A glycine set into a helix leaves a low spot on the surface of VapC, a ribonuclease from Xenorhabdus. A leucine, an alanine and an isoleucine lie close by, and a 70-residue minibinder started out with a phenylalanine resting among them.

The target: MIKYMLDTNICIYTIKNKPQKVREAFYQHYGQLCISSVTLMELIYGAEKSANLKKNLDIIEGFAARLEVMTYGFDAAVHTGQIRAELAKNGTPIGPYDSMIAGHARSLGMVLVTNNTREFERVSGLRLEDWVLG

The starting binder: QVDIRELVSEGRAAGKSDDDIFLEAMEAAREDVENGYPPLSDDDFEFLMKNFASLPGASQAMTEYIFEYQ

Co-folded model of the target and the binder:
Amino acid sequence: MIKYMLDTNICIYTIKNKPQKVREAFYQHYGQLCISSVTLMELIYGAEKSANLKKNLDIIEGFAARLEVMTYGFDAAVHTGQIRAELAKNGTPIGPYDSMIAGHARSLGMVLVTNNTREFERVSGLRLEDWVLG
Amino acid sequence: QVDIRELVSEGRAAGKSDDDIFLEAMEAAREDVENGYPPLSDDDFEFLMKNFASLPGASQAMTEYIFEYQ
């Protein structure tokens, strides 16, 4: 049963295979992990900008094979719009892709895994874990 | 080669914004590689992520760094 959605930063730590706490948590929860297709887009953009495109796309493919990539769809968009409006009213906006990832995780009832809990705490109804600090 | 932790510490002591400090750190890290020094150590990379990843554009800059120099 998929339970955890990784944000882009946690994906980068996983690809680096460091720190050890992230690597250990990844294996502990193997089979329960997903990312948003928005996160996949961010990773693909990083690879497409790089000098070694083929190598980096292969790294992303290998990473993506170890979890589920969840399509950003209708329910994710509804939750994202709600989050963006709520945070704008409070004067505490977060980045646009972060709001999409937060909306996606909340729409699916996932725990969002991030090392940036101070930013995502602003989103009501979103469960968070920090695998870098624990 | 630039000491990233010292650069950040000195920038904060000088009252620089986190935005300015991060940009200087990334410029220094990239310039070091271009001058033949190794890429950021794992410890320095984690340090920058922990301190700056919430800044607009910082996560993307760190992602690009990894794909260029990993």

All structures and effects described here were computed, with each design judged at its modelled interface, and none was measured.

The binder met the site with its third and fourth helices. The third lay along the target's Asn9, Ile12, Tyr13 and Lys16, while the fourth reached across to Tyr45, Lys49 and that glycine, Gly46. Each variant was built on and compared with the template, the best design up to that point. Swaps always refer to the binder.

The binder bearing M49I+F67M was predicted to engage the target far less tightly than the template. The binder's Met49 had rested against the target's Asn9 and Tyr13, and its Phe67 against Leu43, Gly46, Ala47, Asn56 and Ile60. No reliable pose emerged, though a flexible methionine may be a poor substitute for a broad, rigid ring.

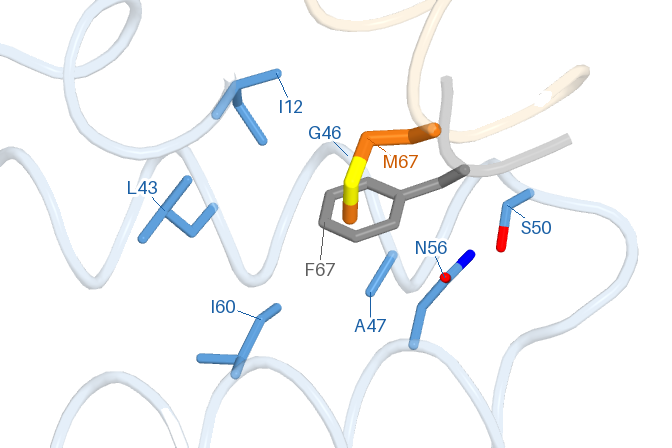
F67M near the target's Leu43, Gly46 and Ile60, with the old side chain gray, the new one orange and target residues blue. Only one of the repeated predictions is pictured each time, with dashes for its possible hydrogen bonds; the text counts only contacts that most of the models share.

Under K50M+S59N, predicted affinity went down. The binder's Lys50 had only grazed the target, but Ser59 had hydrogen-bonded to the target's Asn9. The longer asparagine may not have matched that geometry, but the variant's placement was too uncertain to tell.

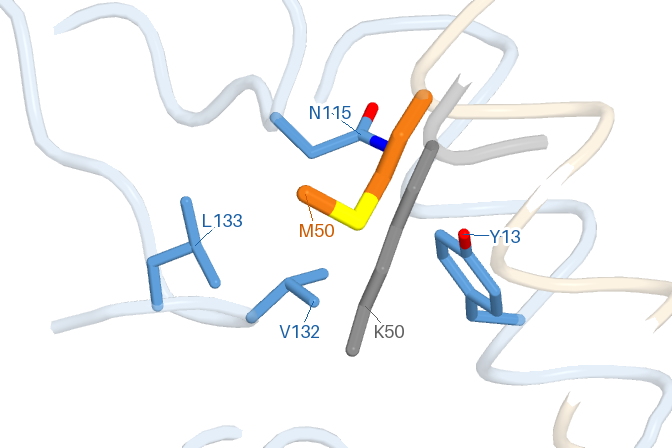
K50M beside the target's Tyr13, Asn115 and Val132.

The modelled effect of S54Y+T63F on binding was a reduction. The binder's Ser54 had skimmed the target's Asn116 and Glu119, and Thr63 had sat against Ile12. Two rings in place of small side chains may have crowded the interface, which could no longer be modelled with confidence.

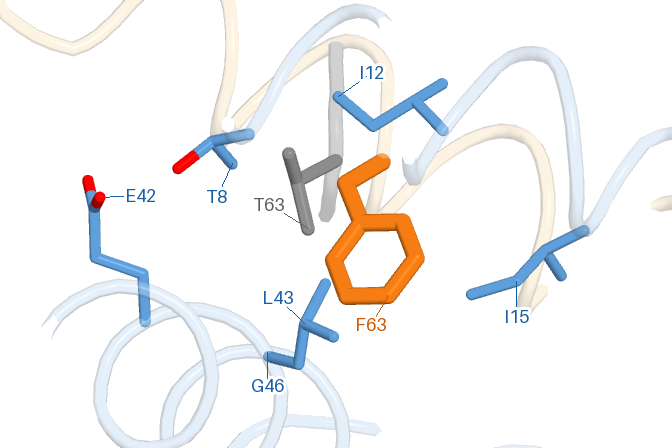
T63F among the target's Thr8, Ile12 and Leu43.

The F45Q+Q70W variant's engagement faded sharply in the prediction, leaving no dependable pose. The binder's Phe45 had covered the target's Ile12 and Lys16, a greasy contact that polar glutamine would struggle to replace. Gln70 had held the target's Lys55 through a backbone hydrogen bond.

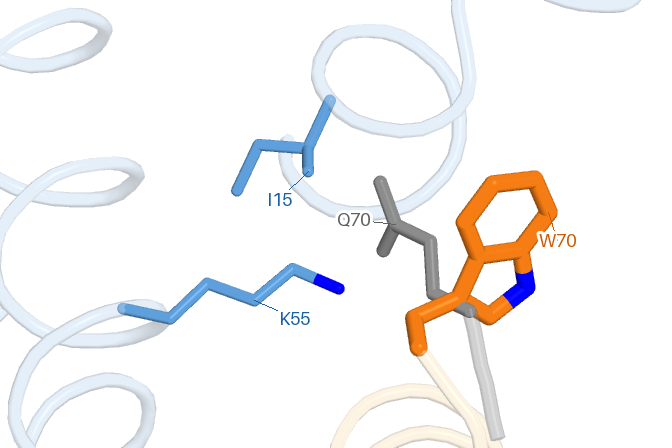
Q70W, laid onto the earlier design's pose, near the target's Ile15 and Lys55.

With M49K+F67I, the binder was expected to hold the target much less tightly. Lysine brought a charge to methionine's spot by the target's Asn9 and Tyr13, and isoleucine offered less reach toward Gly46. Either could have hurt, and no convincing complex appeared.

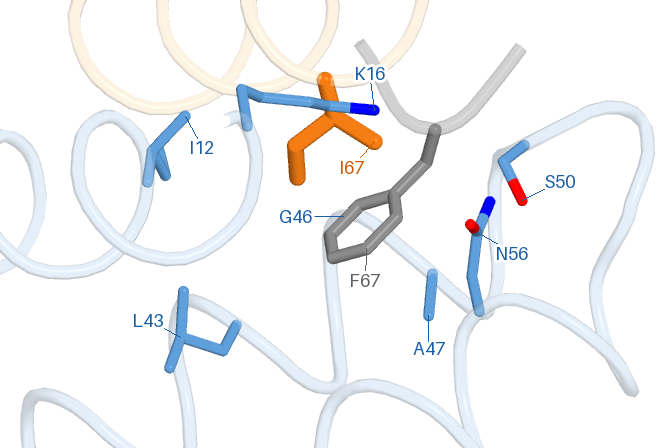
F67I facing the target's Leu43, Gly46 and Ala47.

Under M49L+A53V, computed affinity fell. Leucine kept methionine's hydrophobic character but added a branch, and valine enlarged an alanine that had just brushed the target's Asn9. Shape may have been the problem, though the pose was too doubtful to show it.

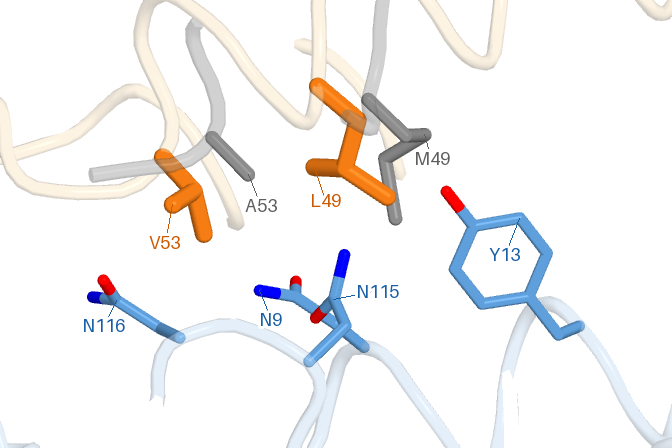
M49L+A53V near the target's Asn9, Tyr13 and Asn116.

The predicted effect of M49W+K50Q was a large reduction in binding. Tryptophan needs much more room than methionine had occupied against the target's Asn9 and Tyr13, while the replaced lysine had made little contact. Without a trustworthy pose, crowding remained a guess.

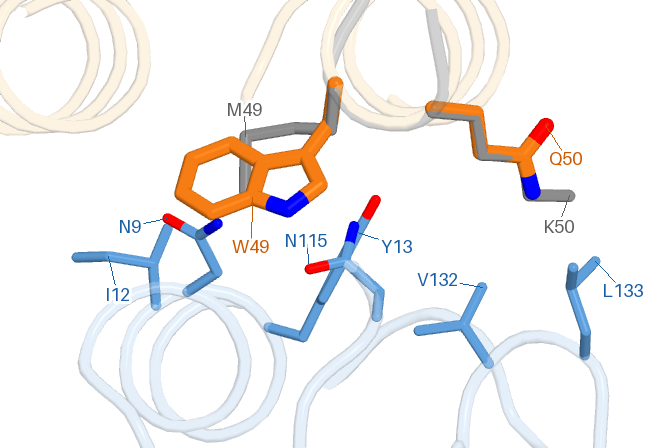
M49W+K50Q, laid onto the earlier design's pose, by the target's Asn9, Tyr13 and Asn115.

Modelled engagement dropped steeply for E46Y+M49V. The binder's Glu46 had leaned on the target's Tyr13 and Pro19, so both swaps altered side chains touching Tyr13, one growing and one shrinking. The model found no firm placement for the result.

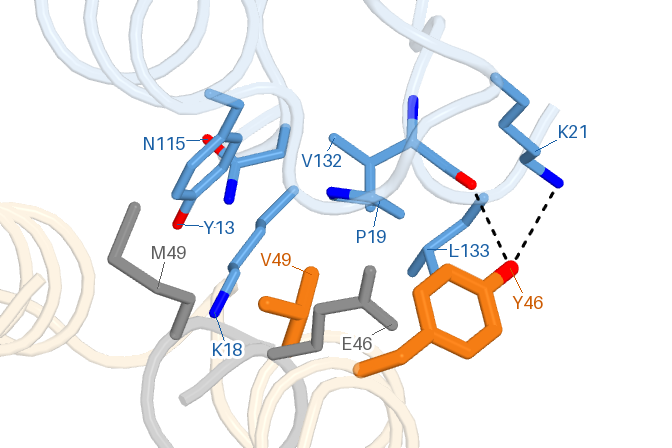
E46Y+M49V around the target's Tyr13, Lys18 and Pro19.

The binder bearing F67I+Q70M was predicted to bind far less tightly, and its pose was unresolved. Isoleucine again replaced the ring over the target's Gly46, this time with the binder's Met49 intact. That cast suspicion on losing the ring, although the swap beside the target's Lys55 may have contributed.

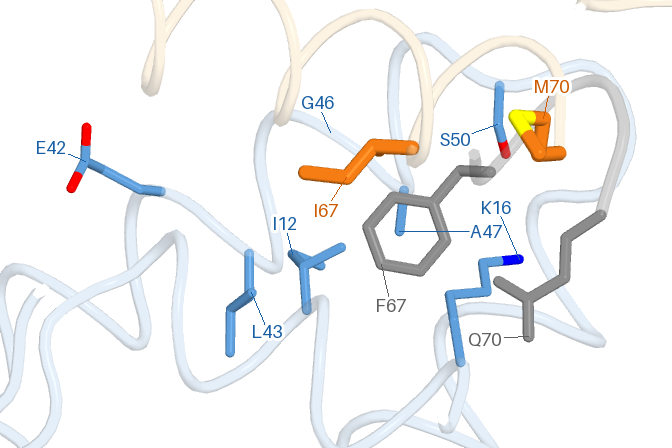
F67I+Q70M near the target's Lys16, Leu43 and Gly46.

Under K50N+A53P, predicted affinity went up. Where lysine had made only glancing contact, the binder's Asn50 hydrogen-bonded to the target's Tyr13 and Asn115. Pro53 settled against Asn116 with a backbone hydrogen bond, and the binder's Met49 gained contact with Ile12 and a backbone bond to Asn115. A short amide and a stiffer loop seemed to suit this polar edge, and the variant became the template.

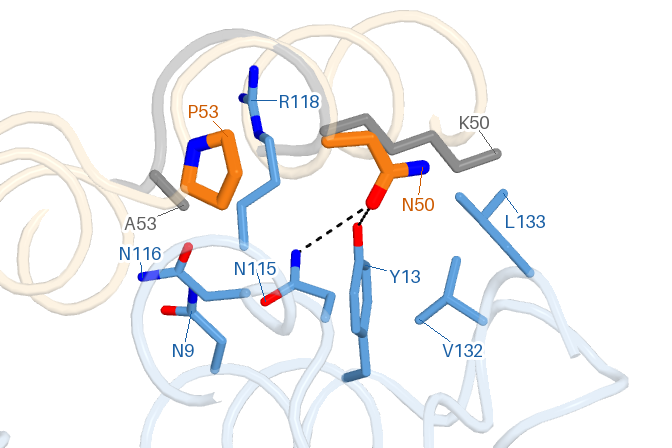
K50N+A53P beside the target's Tyr13, Asn115 and Asn116.

The computed effect of A58F+I66L on binding was an improvement. The binder's Phe58 reached the target's Asn9, where alanine had made no lasting contact, and Leu66 added Ile15 to the existing contact with Lys16. The binder's Thr63 traded Ile12 for Leu43. Broader packing plausibly helped, and both swaps were carried forward.

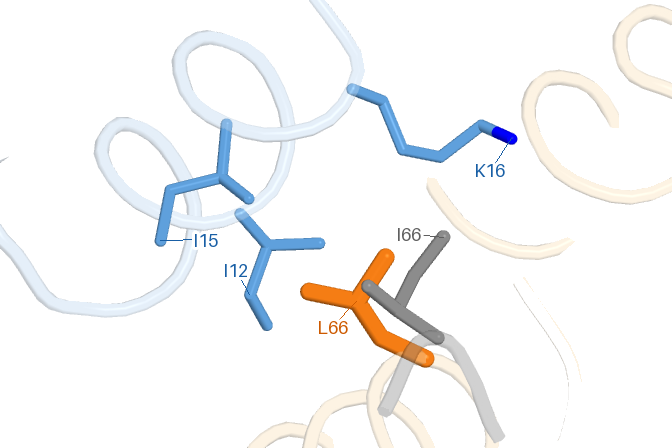
I66L by the target's Ile12, Ile15 and Lys16.

The M49F+F67H variant's predicted engagement fell away sharply, with no credible pose. A stiff ring replaced the methionine fitted against the target's Asn9, Ile12 and Tyr13. Histidine kept a ring by Leu43 and Ile60, but a smaller, more polar one that may have suited those neighbors poorly.

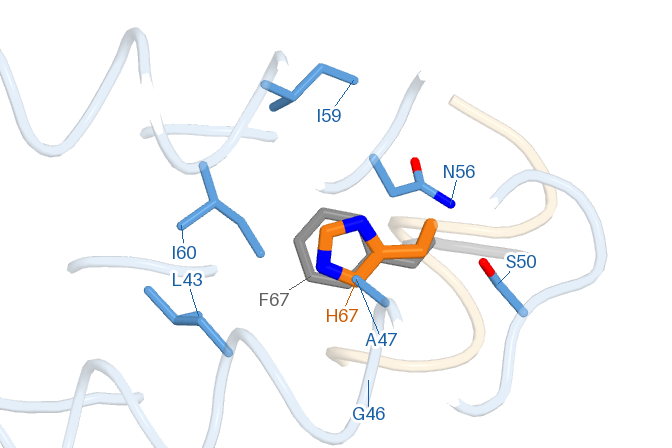
F67H among the target's Leu43, Gly46 and Ile60.

With F58N+Q60V, the binder was modelled as holding on much less tightly. Valine still touched the target's Tyr45, as glutamine had. Asn58, however, lost the ring's contact with the target's Asn9, and the binder's Ser59 lost its hydrogen bond there, suggesting that coverage of Asn9 mattered.

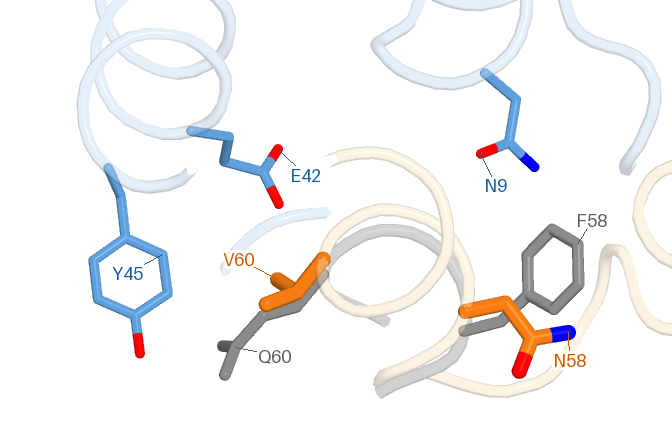
F58N+Q60V near the target's Asn9, Glu42 and Tyr45.

Under Q60N+Q70K, expected affinity declined. Asparagine stayed against the target's Tyr45, which gained a hydrogen bond from the binder's Glu64. Lys70 gave up the hydrogen bond that Gln70 had by then formed with the target's Lys16, but touched Ile15 and Ile59 and made a backbone bond to Lys55. These gains and losses did not clearly explain the decline.

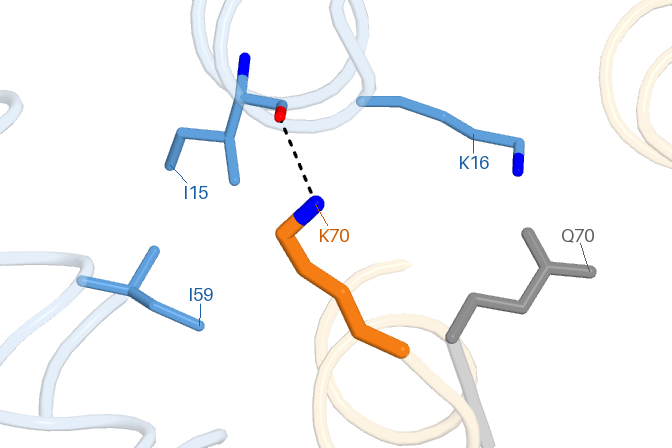
Q70K near the target's Ile15, Lys16 and Ile59.

The predicted effect of N50G+F67A was a reduction in binding. Glycine lost the hydrogen bond to the target's Tyr13. Alanine kept the backbone bond to Asn56 but none of the ring's packing around Gly46. The binder still had a defined pose, so this template could dock without the ring.

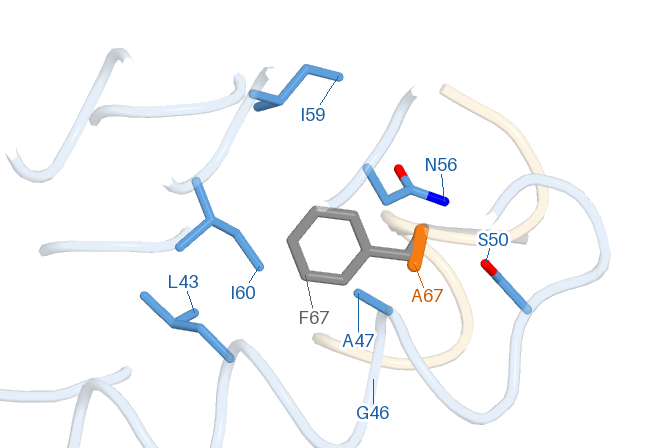
F67A facing the target's Leu43, Gly46 and Asn56.

Computed engagement faded badly for F58T+S59Y. Threonine could not keep the ring's contact with the target's Asn9. Tyrosine lay against Thr8, Asn9 and Asp98 but lacked serine's hydrogen bond, and the binder's Phe67 slipped off Leu43. Both variants that removed Phe58 had now fared much worse, though each carried a second swap.

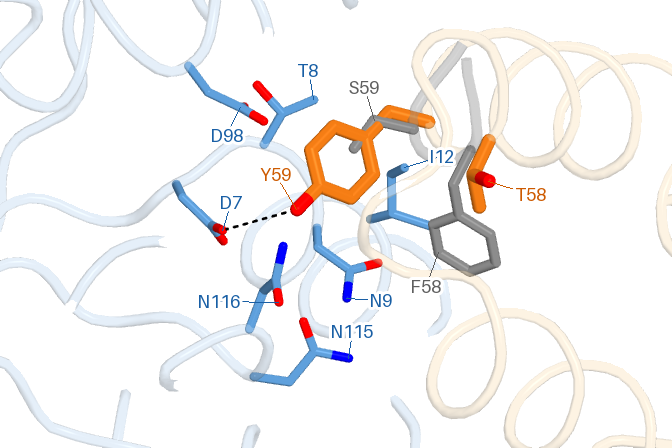
F58T+S59Y by the target's Thr8, Asn9 and Asp98.

The binder bearing N50K+P53A was predicted to engage less tightly than the template. This return to the starting residues cost the hydrogen bond to the target's Tyr13 and proline's packing on Asn115, although alanine kept the contacts with Asn116. It supported the pair's value without separating the two.

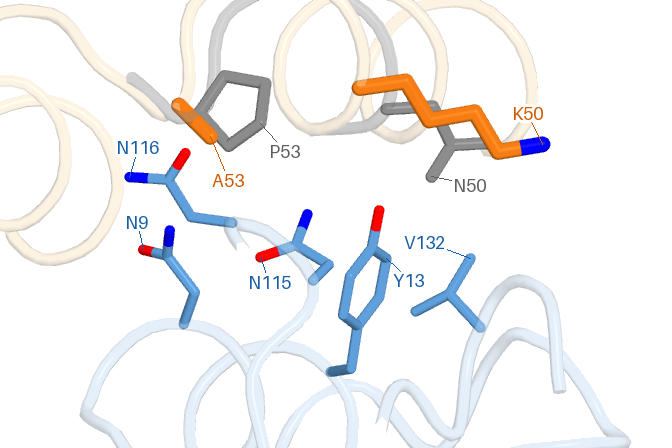
N50K+P53A near the target's Tyr13, Asn115 and Asn116.

Under S54G+S59K, modelled affinity rose. Lysine gave up serine's hydrogen bond to the target's Asn9 but formed salt bridges with Glu42 and Asp98, acidic partners for a long, positive side chain. The binder's Gln60 and Glu64 gained hydrogen bonds to the target's Tyr45, while Pro53 lost its backbone bond to Asn116. Glycine, like serine, hardly met the target, so charge pairing seemed the likelier cause, and both swaps entered the template.

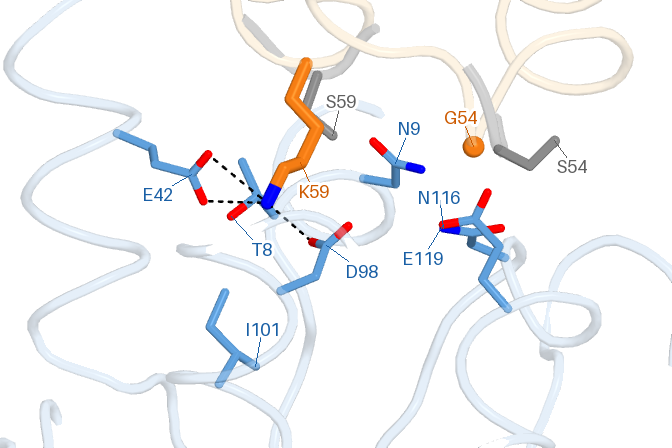
S54G+S59K near the target's Glu42, Asp98 and Asn116.

The computed effect of M62A+F67Y on binding was a large reduction. The binder's Met62 had only brushed the target's Ile12, though it may have supported the binder's own fold. Tyrosine added a hydroxyl that the mostly nonpolar patch around the target's Gly46 might not accommodate, but no secure pose was available to check.

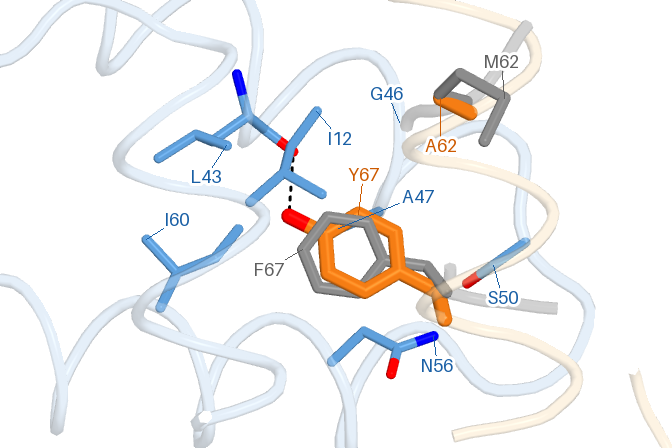
M62A+F67Y by the target's Ile12, Gly46 and Ile60.

The best design overall carried K50N+A53P+S54G+A58F+S59K+I66L. It had a confidently modelled interface and was predicted to bind far better than the starting design.

Its sequence: QVDIRELVSEGRAAGKSDDDIFLEAMEAAREDVENGYPPLSDDDFEFLMNNFPGLPGFKQAMTEYLFEYQ

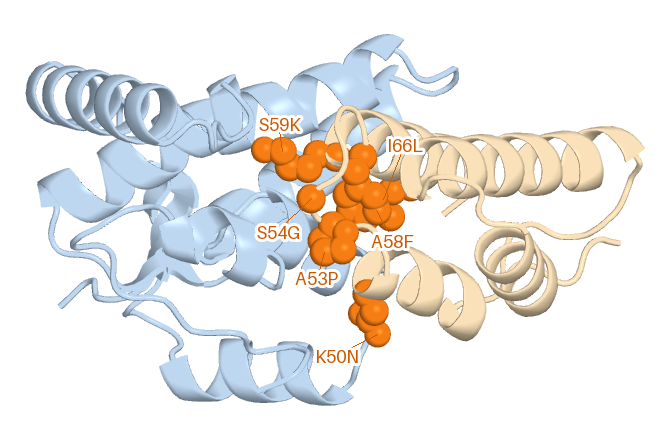
The whole final complex, with the target pale blue, the binder pale orange and side chains that differ from the start as orange spheres.

For this target, the predictions favored a hydrophobic center: the binder's Phe67 over the target's Gly46, Met49 against Asn9, Ile12 and Tyr13, Phe58 on Asn9, and Phe45 and Leu66 along Ile12 and Lys16. Around it they favored well-matched polar partners, with the binder's Lys59 reaching the target's Glu42 and Asp98, and Asn50 bonding to Tyr13, helped by Pro53 at the neighboring loop. The binder's Asp42 and Glu64 kept salt bridges to the target's Lys16 and Lys49 in the final design.

The predictions argued against replacing the binder's Met49 or Phe67, even with similar side chains, against shrinking Phe58, and against adding rings at binder positions 54 and 63 together. Because every swap came with a partner, these preferences were firmest where several variants agreed.